Client: An isoleucine sits on a helix of the target, near a methionine and a threonine. The protein is 2-amino-4-hydroxy-6-hydroxymethyldihydropteridine pyrophosphokinase from Bacteroidota, a folate-pathway enzyme.

Target sequence: MNIVYLLLGGNLGNSKKIFKHAIQMLGITVGPVSHSSSLYESQPWGFKHKNNFINQALKVSTNLSPIQILNACLLVEKQLGRIRVKADNYQARIIDIDILLYNTEIINDKDLIIPHLHLHNRRFALLPLSEIASNQIHPKFDKTIAQLLYSCSDDSNVCKL

Starting minibinder, 83 residues: MKARFEYKNDEEDPELRLIIALYADLIEDYVESFASQTEDDLEEILNFLEEPVKRFVKIFKLKEVKVIIEDDNGREYEIRKRR

Structure prediction before any mutation:
């Protein structure tokens, strides 16, 4: 049994509803979701738009390998995109599902990098992840997620909802 | 290998019926992806399916789900789960 941390990302609109479906679909494909963070809202750099980003971190127990998890995440993204098309909503409300951490392993493959390459530089990922996994070790930096959040140079405004 | 779902669905809301069908499609695609990775090992595929199908039945409160797996020779194998 392995632990994977995932990050859901989406734009304004029905992100709450889409994330709820994503959690259910990931529960079916990847494994039991034991913890989910609050939703966090952030703005794109240099833009005052109605289309803010929304993120949520998940802790998932799984028997899948990292590549199997990647494939499952891609399939969930695909299916959720079909919901938007059939609802006749042309807005680009694409959900992204990123793998942040897998146990304490380092994977550096052409198609899969774990820990996520940019985790340590992104407050929109570190804040929600720290809510559910503050003591989790980032194996590349040998620091907890809380320590990475404290030292993160990204000063973007990220608000818990 | 190919997978398809047959299920009895008492849901009358057209939007929820569509969502249930999309989840079934998700699992079908997921099985086919897994089968290609395991070289169509039927026993591994059946073991892989047990928990996803159980969760699908539970989430949507389906009375019965039948999963039909067809190998490359056209033989069909059936898994039946009831709530």
């Amino acid at each position: 049994m392995n632990i994977v941390y995932l990050l859901l990302g989406g734009n304004l609109g029905n992100s709450k509803k889409i994330f709820k479906h994503a959690i259910q679909m990931l529960g079916i494909t990847v494994g039991p979701v034991s913890h989910s963070s609050s939703l966090y809202e952030s703005q794109p750099w240099g833009f005052k738009h109605k289309n803010n980003f929304i993120n949520q971190a998940l802790k998932v127990s799984t028997n899948l390998s990292p590549i199997q998890i990647l494939n499952a995440c891609l399939l969930v993204e695909k299916q959720l995109g079909r919901i938007r098309v059939k609802a006749d909503n042309y807005q680009a409300r694409i959900i992204d599902i990123d793998i942040l951490l897998y146990n304490t392993e380092i994977i550096n493959d052409k198609d899969l990098i774990i820990p996520h390459l940019h985790l340590h530089n992104r407050r929109f990922a570190l804040l929600p992840l720290s809510e559910i996994a503050s003591n989790q070790i980032h194996p590349k930096f040998d620091k907890t997620i809380a320590q990475l959040l404290y030292s993160c140079s990204d000063d973007s405004n990220v608000c818990k909802l | 290998m190919k997978a398809r779902f047959e299920y009895k669905n008492d849901e009358e809301d057209p939007e929820l019926r569509l969502i249930i069908a999309l989840y079934a499609d998700l699992i079908e695609d997921y099985v086919e992806s897994f089968a290609s990775q395991t070289e169509d090992d039927l026993e591994e595929i059946l073991n892989f399916l047990e928990e996803p199908v159980k969760r699908f039945v539970k989430i949507f409160k389906l009375k019965e789900v039948k999963v039909i797996i067809e190998d490359d020779n056209g033989r069909e194998y059936e898994i039946r789960k009831r709530r």

Consultant: Every structure and effect here comes from comparing computed predictions, and none is measured. The starting design has no reliable pose on the target.

Client: If the binder's Gln37Asp were the only difference from the start, would predicted binding stay the same?

Consultant: No, it would decrease. The mutation adds negative charge to the first helix, but neither version docks convincingly, so contacts offer no explanation.

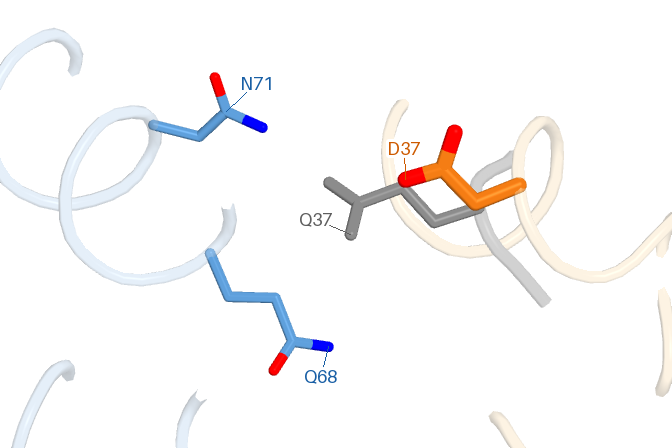
Gln37Asp near target Gln68 and Asn71, with the old side chain gray, the new one orange and target residues blue. These views use one predicted model apiece and draw its polar contacts as dashes; some don't hold up in repeat predictions, and the text doesn't count them.

Client: How is predicted binding affected by Arg55Glu?

Consultant: Negatively. This reverses a charge on the binder's second helix, again with no trustworthy pose to interpret.

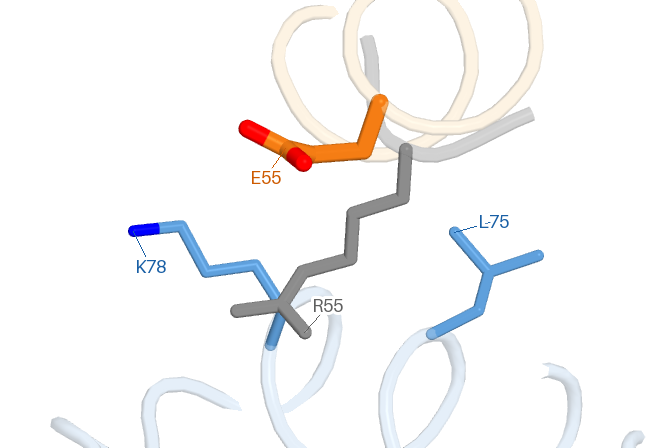
Arg55Glu near target Leu75 and Lys78, with the old binder laid onto the new pose.

Client: Tyr23Asp+Tyr30Leu and the start are expected to bind about equally. True or false?

Consultant: False; the variant is predicted to bind worse. Two aromatic rings leave the first helix together and the pose stays uncertain, so neither mutation can be singled out.

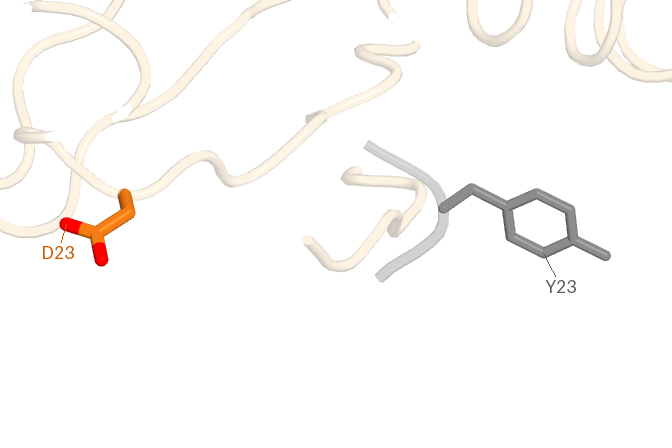
Tyr23Asp, with the old binder laid onto the new pose and no target residue close enough to draw.

Client: With Lys8Ile+Leu22Met, would modelled binding hold steady?

Consultant: No, it would increase greatly, making this the best design so far. A pose emerges, with binder Met22 against target His21, Met25, Gln79 and Ile83, and a backbone hydrogen bond to Gln79. Ile8, on the binder's first strand, makes no consistent contact. Flexible methionine may suit this partly greasy patch, but the pair shares the credit.

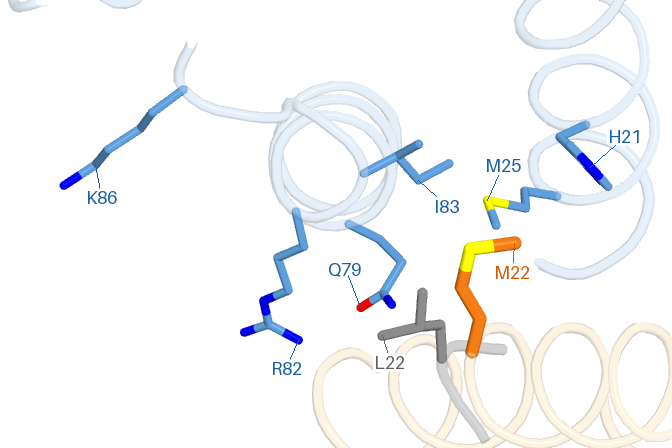
Leu22Met among target His21, Met25, Gln79 and Ile83.

Client: What does Met22Phe do to predicted binding?

Consultant: It improves it, so the mutation stays. Phe22 keeps target Met25, Gln79, Ile83 and the backbone hydrogen bond, and trades His21 for Leu80. The broad ring probably covers these hydrophobic side chains better. Elsewhere, binder Tyr30 gains target Ala72 and binder Phe56 gains Ile28, while binder Ile59 leaves Gln24.

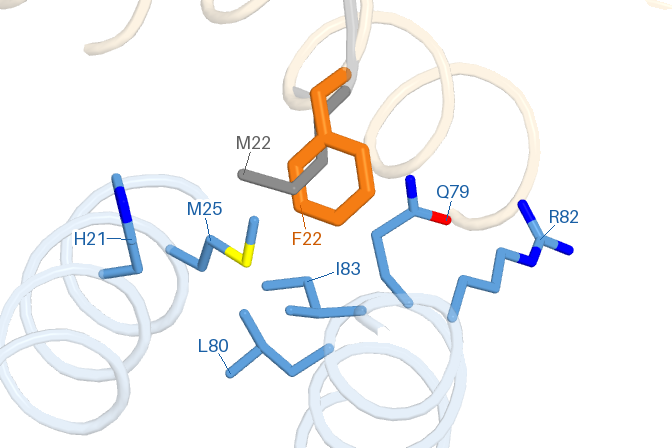
Met22Phe among target Met25, Gln79, Leu80 and Ile83.

Client: Claim: Leu26Ala and the best design so far bind about equally in the model. True?

Consultant: False; the variant binds far worse in the model. Binder Leu26 nestles among target Met25, Thr29, Leu75, Val76 and Gln79, and with alanine the pose becomes unreliable. A lone methyl group presumably leaves that hydrophobic hollow unfilled.

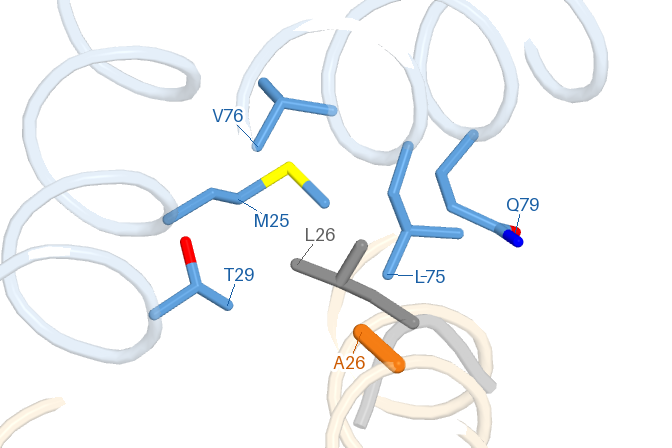
Leu26Ala facing target Met25, Thr29, Leu75, Val76 and Gln79.

Client: If Tyr23His+Pro52Val were the only difference, would predicted binding be unchanged?

Consultant: No, it would fall sharply. Binder Tyr23 lies against target His21, Gln24, Met25 and Ile28, hydrogen bonding to the first two. Histidine loses both bonds and the His21 contact. On the second helix, Val52 only grazes target Ile28, where proline rests against it. Either loss could matter, and new contacts, including a salt bridge from binder Glu15 to target Lys17, do not compensate.

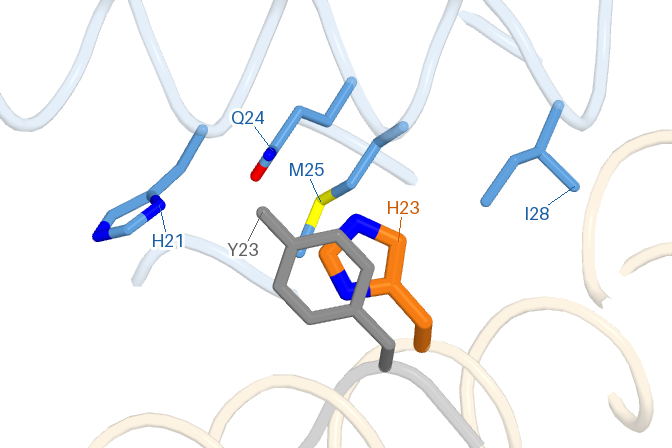
Tyr23His beside target His21, Gln24, Met25 and Ile28.

Client: How does expected binding respond to Gln37Asp+Phe56Leu?

Consultant: Very negatively. Beforehand, binder Gln37 brushes target Asn71 and binder Phe56 leans on Ile28; afterwards there is no dependable pose. Losing the ring may uncover Ile28, but this trial cannot separate that from the added charge.

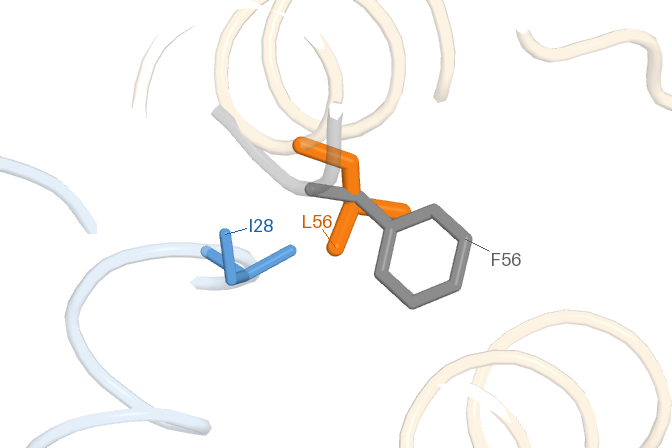
Phe56Leu beside target Ile28.

Client: Pro52Arg leaves predicted binding about the same. True or false?

Consultant: False; the prediction is far worse. Binder Pro52 sits against target Ile28, and with arginine the model cannot place the binder with confidence. A long, charged side chain seems ill suited to that nonpolar spot.

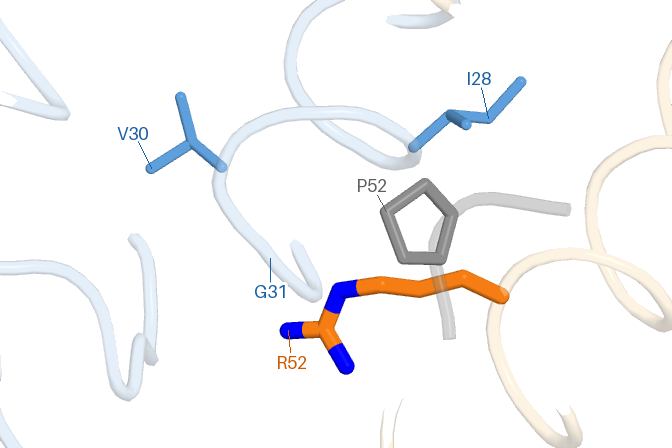
Pro52Arg near target Ile28, Val30 and Gly31.

Client: Would Phe48Leu alone leave computed binding where it is?

Consultant: No, it would increase, and the mutation is carried forward. On the binder's second helix, Phe48 just skims target Leu64, while leucine skims Asn63, Leu64 and Gln68. Such light contacts do not really explain the gain.

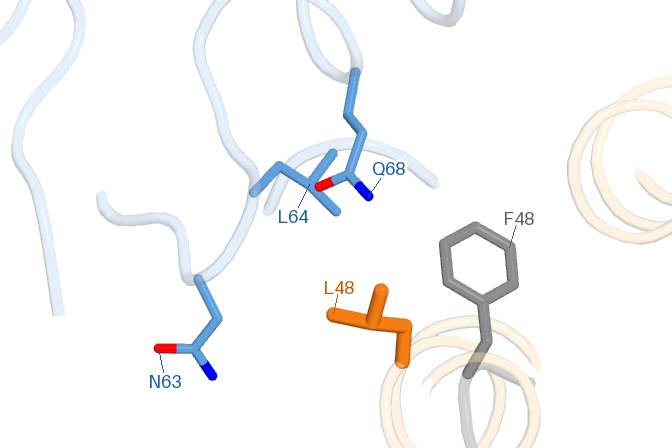
Phe48Leu near target Asn63, Leu64 and Gln68.

Client: How is predicted binding affected by Asp29Arg?

Consultant: Negatively, by a wide margin. Binder Asp29 forms a salt bridge with target Arg82. Arginine instead puts positive charge beside both Lys78 and Arg82, so repulsion is the likely cause. Binder Phe22 also slips off target Met25 and Gln79.

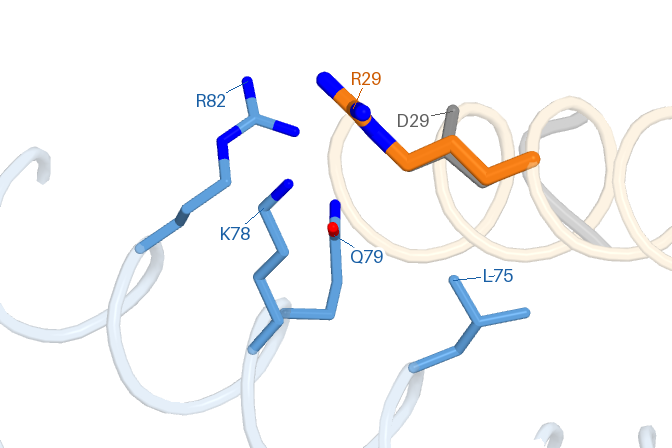
Asp29Arg facing target Lys78 and Arg82.

Client: Tyr30Val should bind about as well as the best design so far. True or false?

Consultant: False; it is predicted to bind worse. Binder Tyr30 touches target Thr29, Ala72 and Leu75 and hydrogen bonds to the Thr29 backbone. Valine, short and without a hydroxyl, loses that bond and Ala72. The salt bridge from binder Asp29 also disappears.

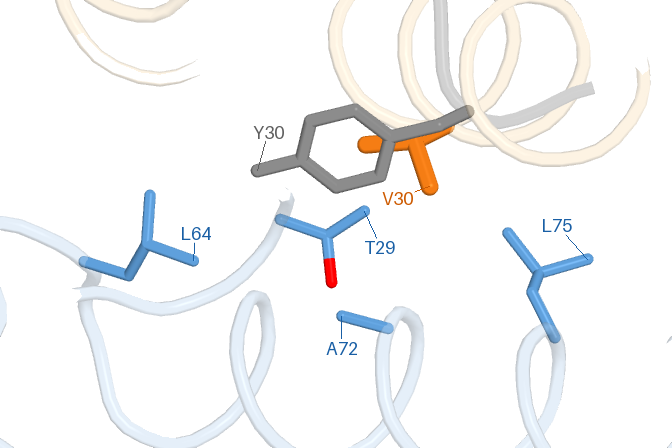
Tyr30Val near target Thr29, Ala72 and Leu75.

Client: With Tyr30Val+Leu46Gln, would predicted binding match the best design so far?

Consultant: Yes, roughly, so neither mutation is adopted. Val30 shows the same losses as before. Gln46, on the binder's second helix, appears to offset them, but neither leucine nor glutamine there holds a stable target contact, so the reason is unclear.

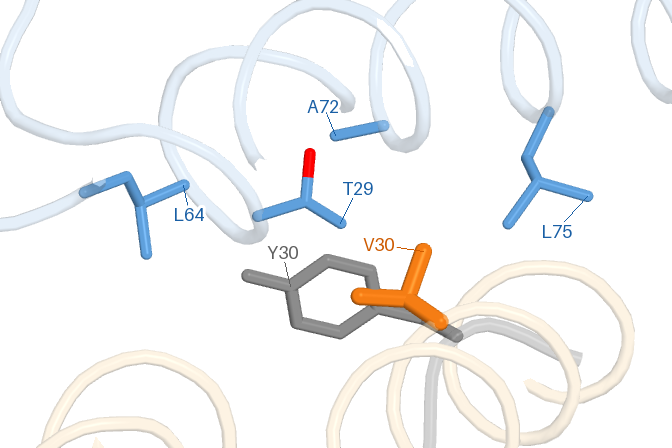
Tyr30Val, from the paired variant, near target Thr29, Ala72 and Leu75.

Client: How does Pro52Ile affect modelled binding?

Consultant: Positively, and it is kept. In the best design so far, proline only grazes target Ile28 and Thr29; isoleucine settles against both. It offers more hydrocarbon than proline or valine without arginine's charge, which may explain the fit.

Binder Tyr30 gains target Asn71 and moves its hydrogen bond to the Gln68 backbone. Binder Asp29 swaps its salt bridge for contact with Leu75, so that bridge appears dispensable.

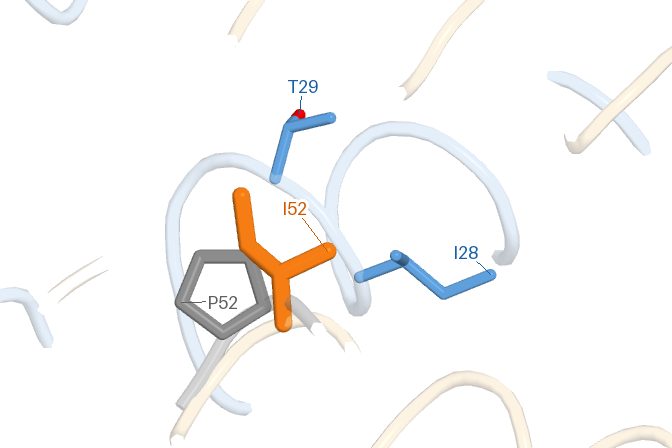
Pro52Ile beside target Ile28 and Thr29.

Client: Claim: Tyr30Ile makes little difference to predicted binding. True?

Consultant: False; the prediction is worse. Isoleucine retains target Thr29, Ala72 and Leu75, but gives up Leu64, Asn71 and the bond to the Gln68 backbone. Hydrophobic bulk alone apparently cannot replace tyrosine's reach and hydroxyl.

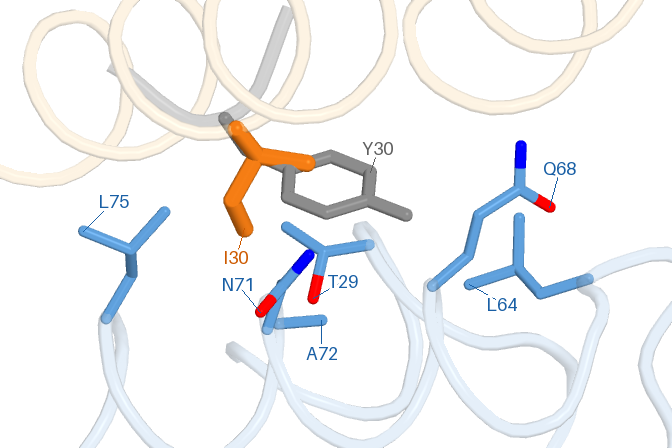
Tyr30Ile among target Thr29, Leu64, Gln68, Asn71, Ala72 and Leu75.

Client: If Gln37Asp were the only difference from the current best, would expected binding hold?

Consultant: No, it would drop steeply. Binder Gln37 now rests on target Gln68 and hydrogen bonds to it, whereas aspartate bonds to Asn71 instead. The longer, neutral amide seems the better partner here, and every variant with Asp37 loses ground.

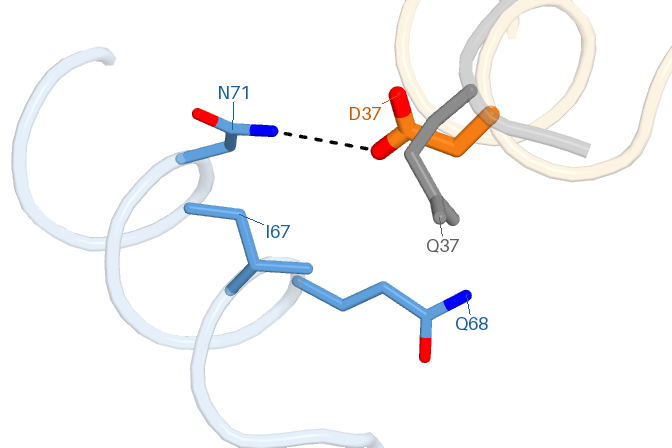
Gln37Asp near target Gln68 and Asn71.

Client: How is predicted binding affected by Ile27Val+Tyr30Val?

Consultant: Negatively. Shortening binder Ile27 loosens its contact with target Ile28, while Val30 keeps only Thr29 and Leu75 and makes no hydrogen bond. Both probably thin the interface, though their shares are unknown.

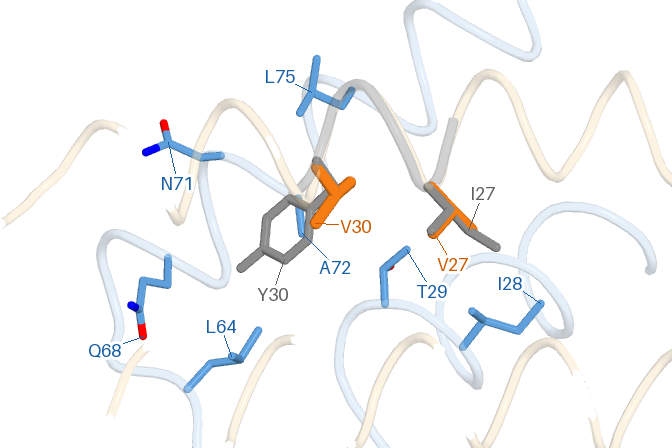
Ile27Val+Tyr30Val near target Ile28, Thr29, Gln68 and Leu75.

Client: Which design is best overall, and what does this target want?

Consultant: The best carries Lys8Ile+Leu22Phe+Phe48Leu+Pro52Ile. It has a confidently modelled interface and is predicted to bind far better than the start.

Final sequence: MKARFEYINDEEDPELRLIIAFYADLIEDYVESFASQTEDDLEEILNLLEEIVKRFVKIFKLKEVKVIIEDDNGREYEIRKRR

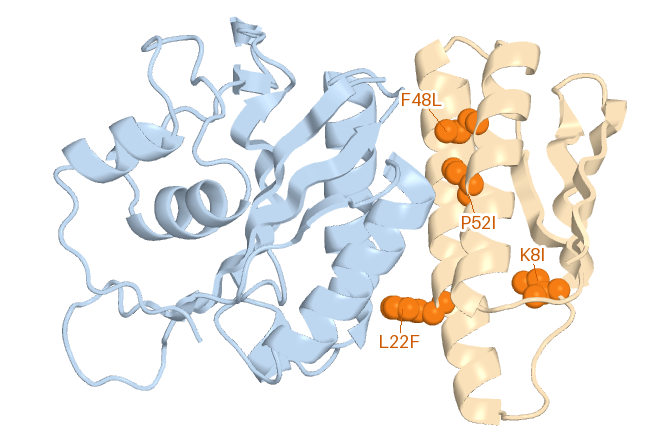
The final complex, with the target pale blue, the binder pale orange and side chains that differ from the start as orange spheres.

Consultant: The predictions favor a hydrophobic helical face edged with hydrogen bonds. On the binder's first helix, that means phenylalanine at 22 against target Met25, Leu80 and Ile83, and leucine at 26 against Met25, Leu75 and Val76. Tyrosine at 23 bonds to target His21 and Gln24, while tyrosine at 30 and glutamine at 37 both engage Gln68.

Target Ile28 is the hub, surrounded by binder Tyr23, Ile27, Ile52, Arg55, Phe56 and Ile59, although Ile59 is untested and several others lack a clean test. At the rim, leucine is preferred to phenylalanine at binder position 48.

The predictions argue against shrinking binder Leu26, replacing Tyr30 with a shorter aliphatic residue, putting aspartate at 37 or arginine at 52, and placing positive charge at 29, opposite target Lys78 and Arg82.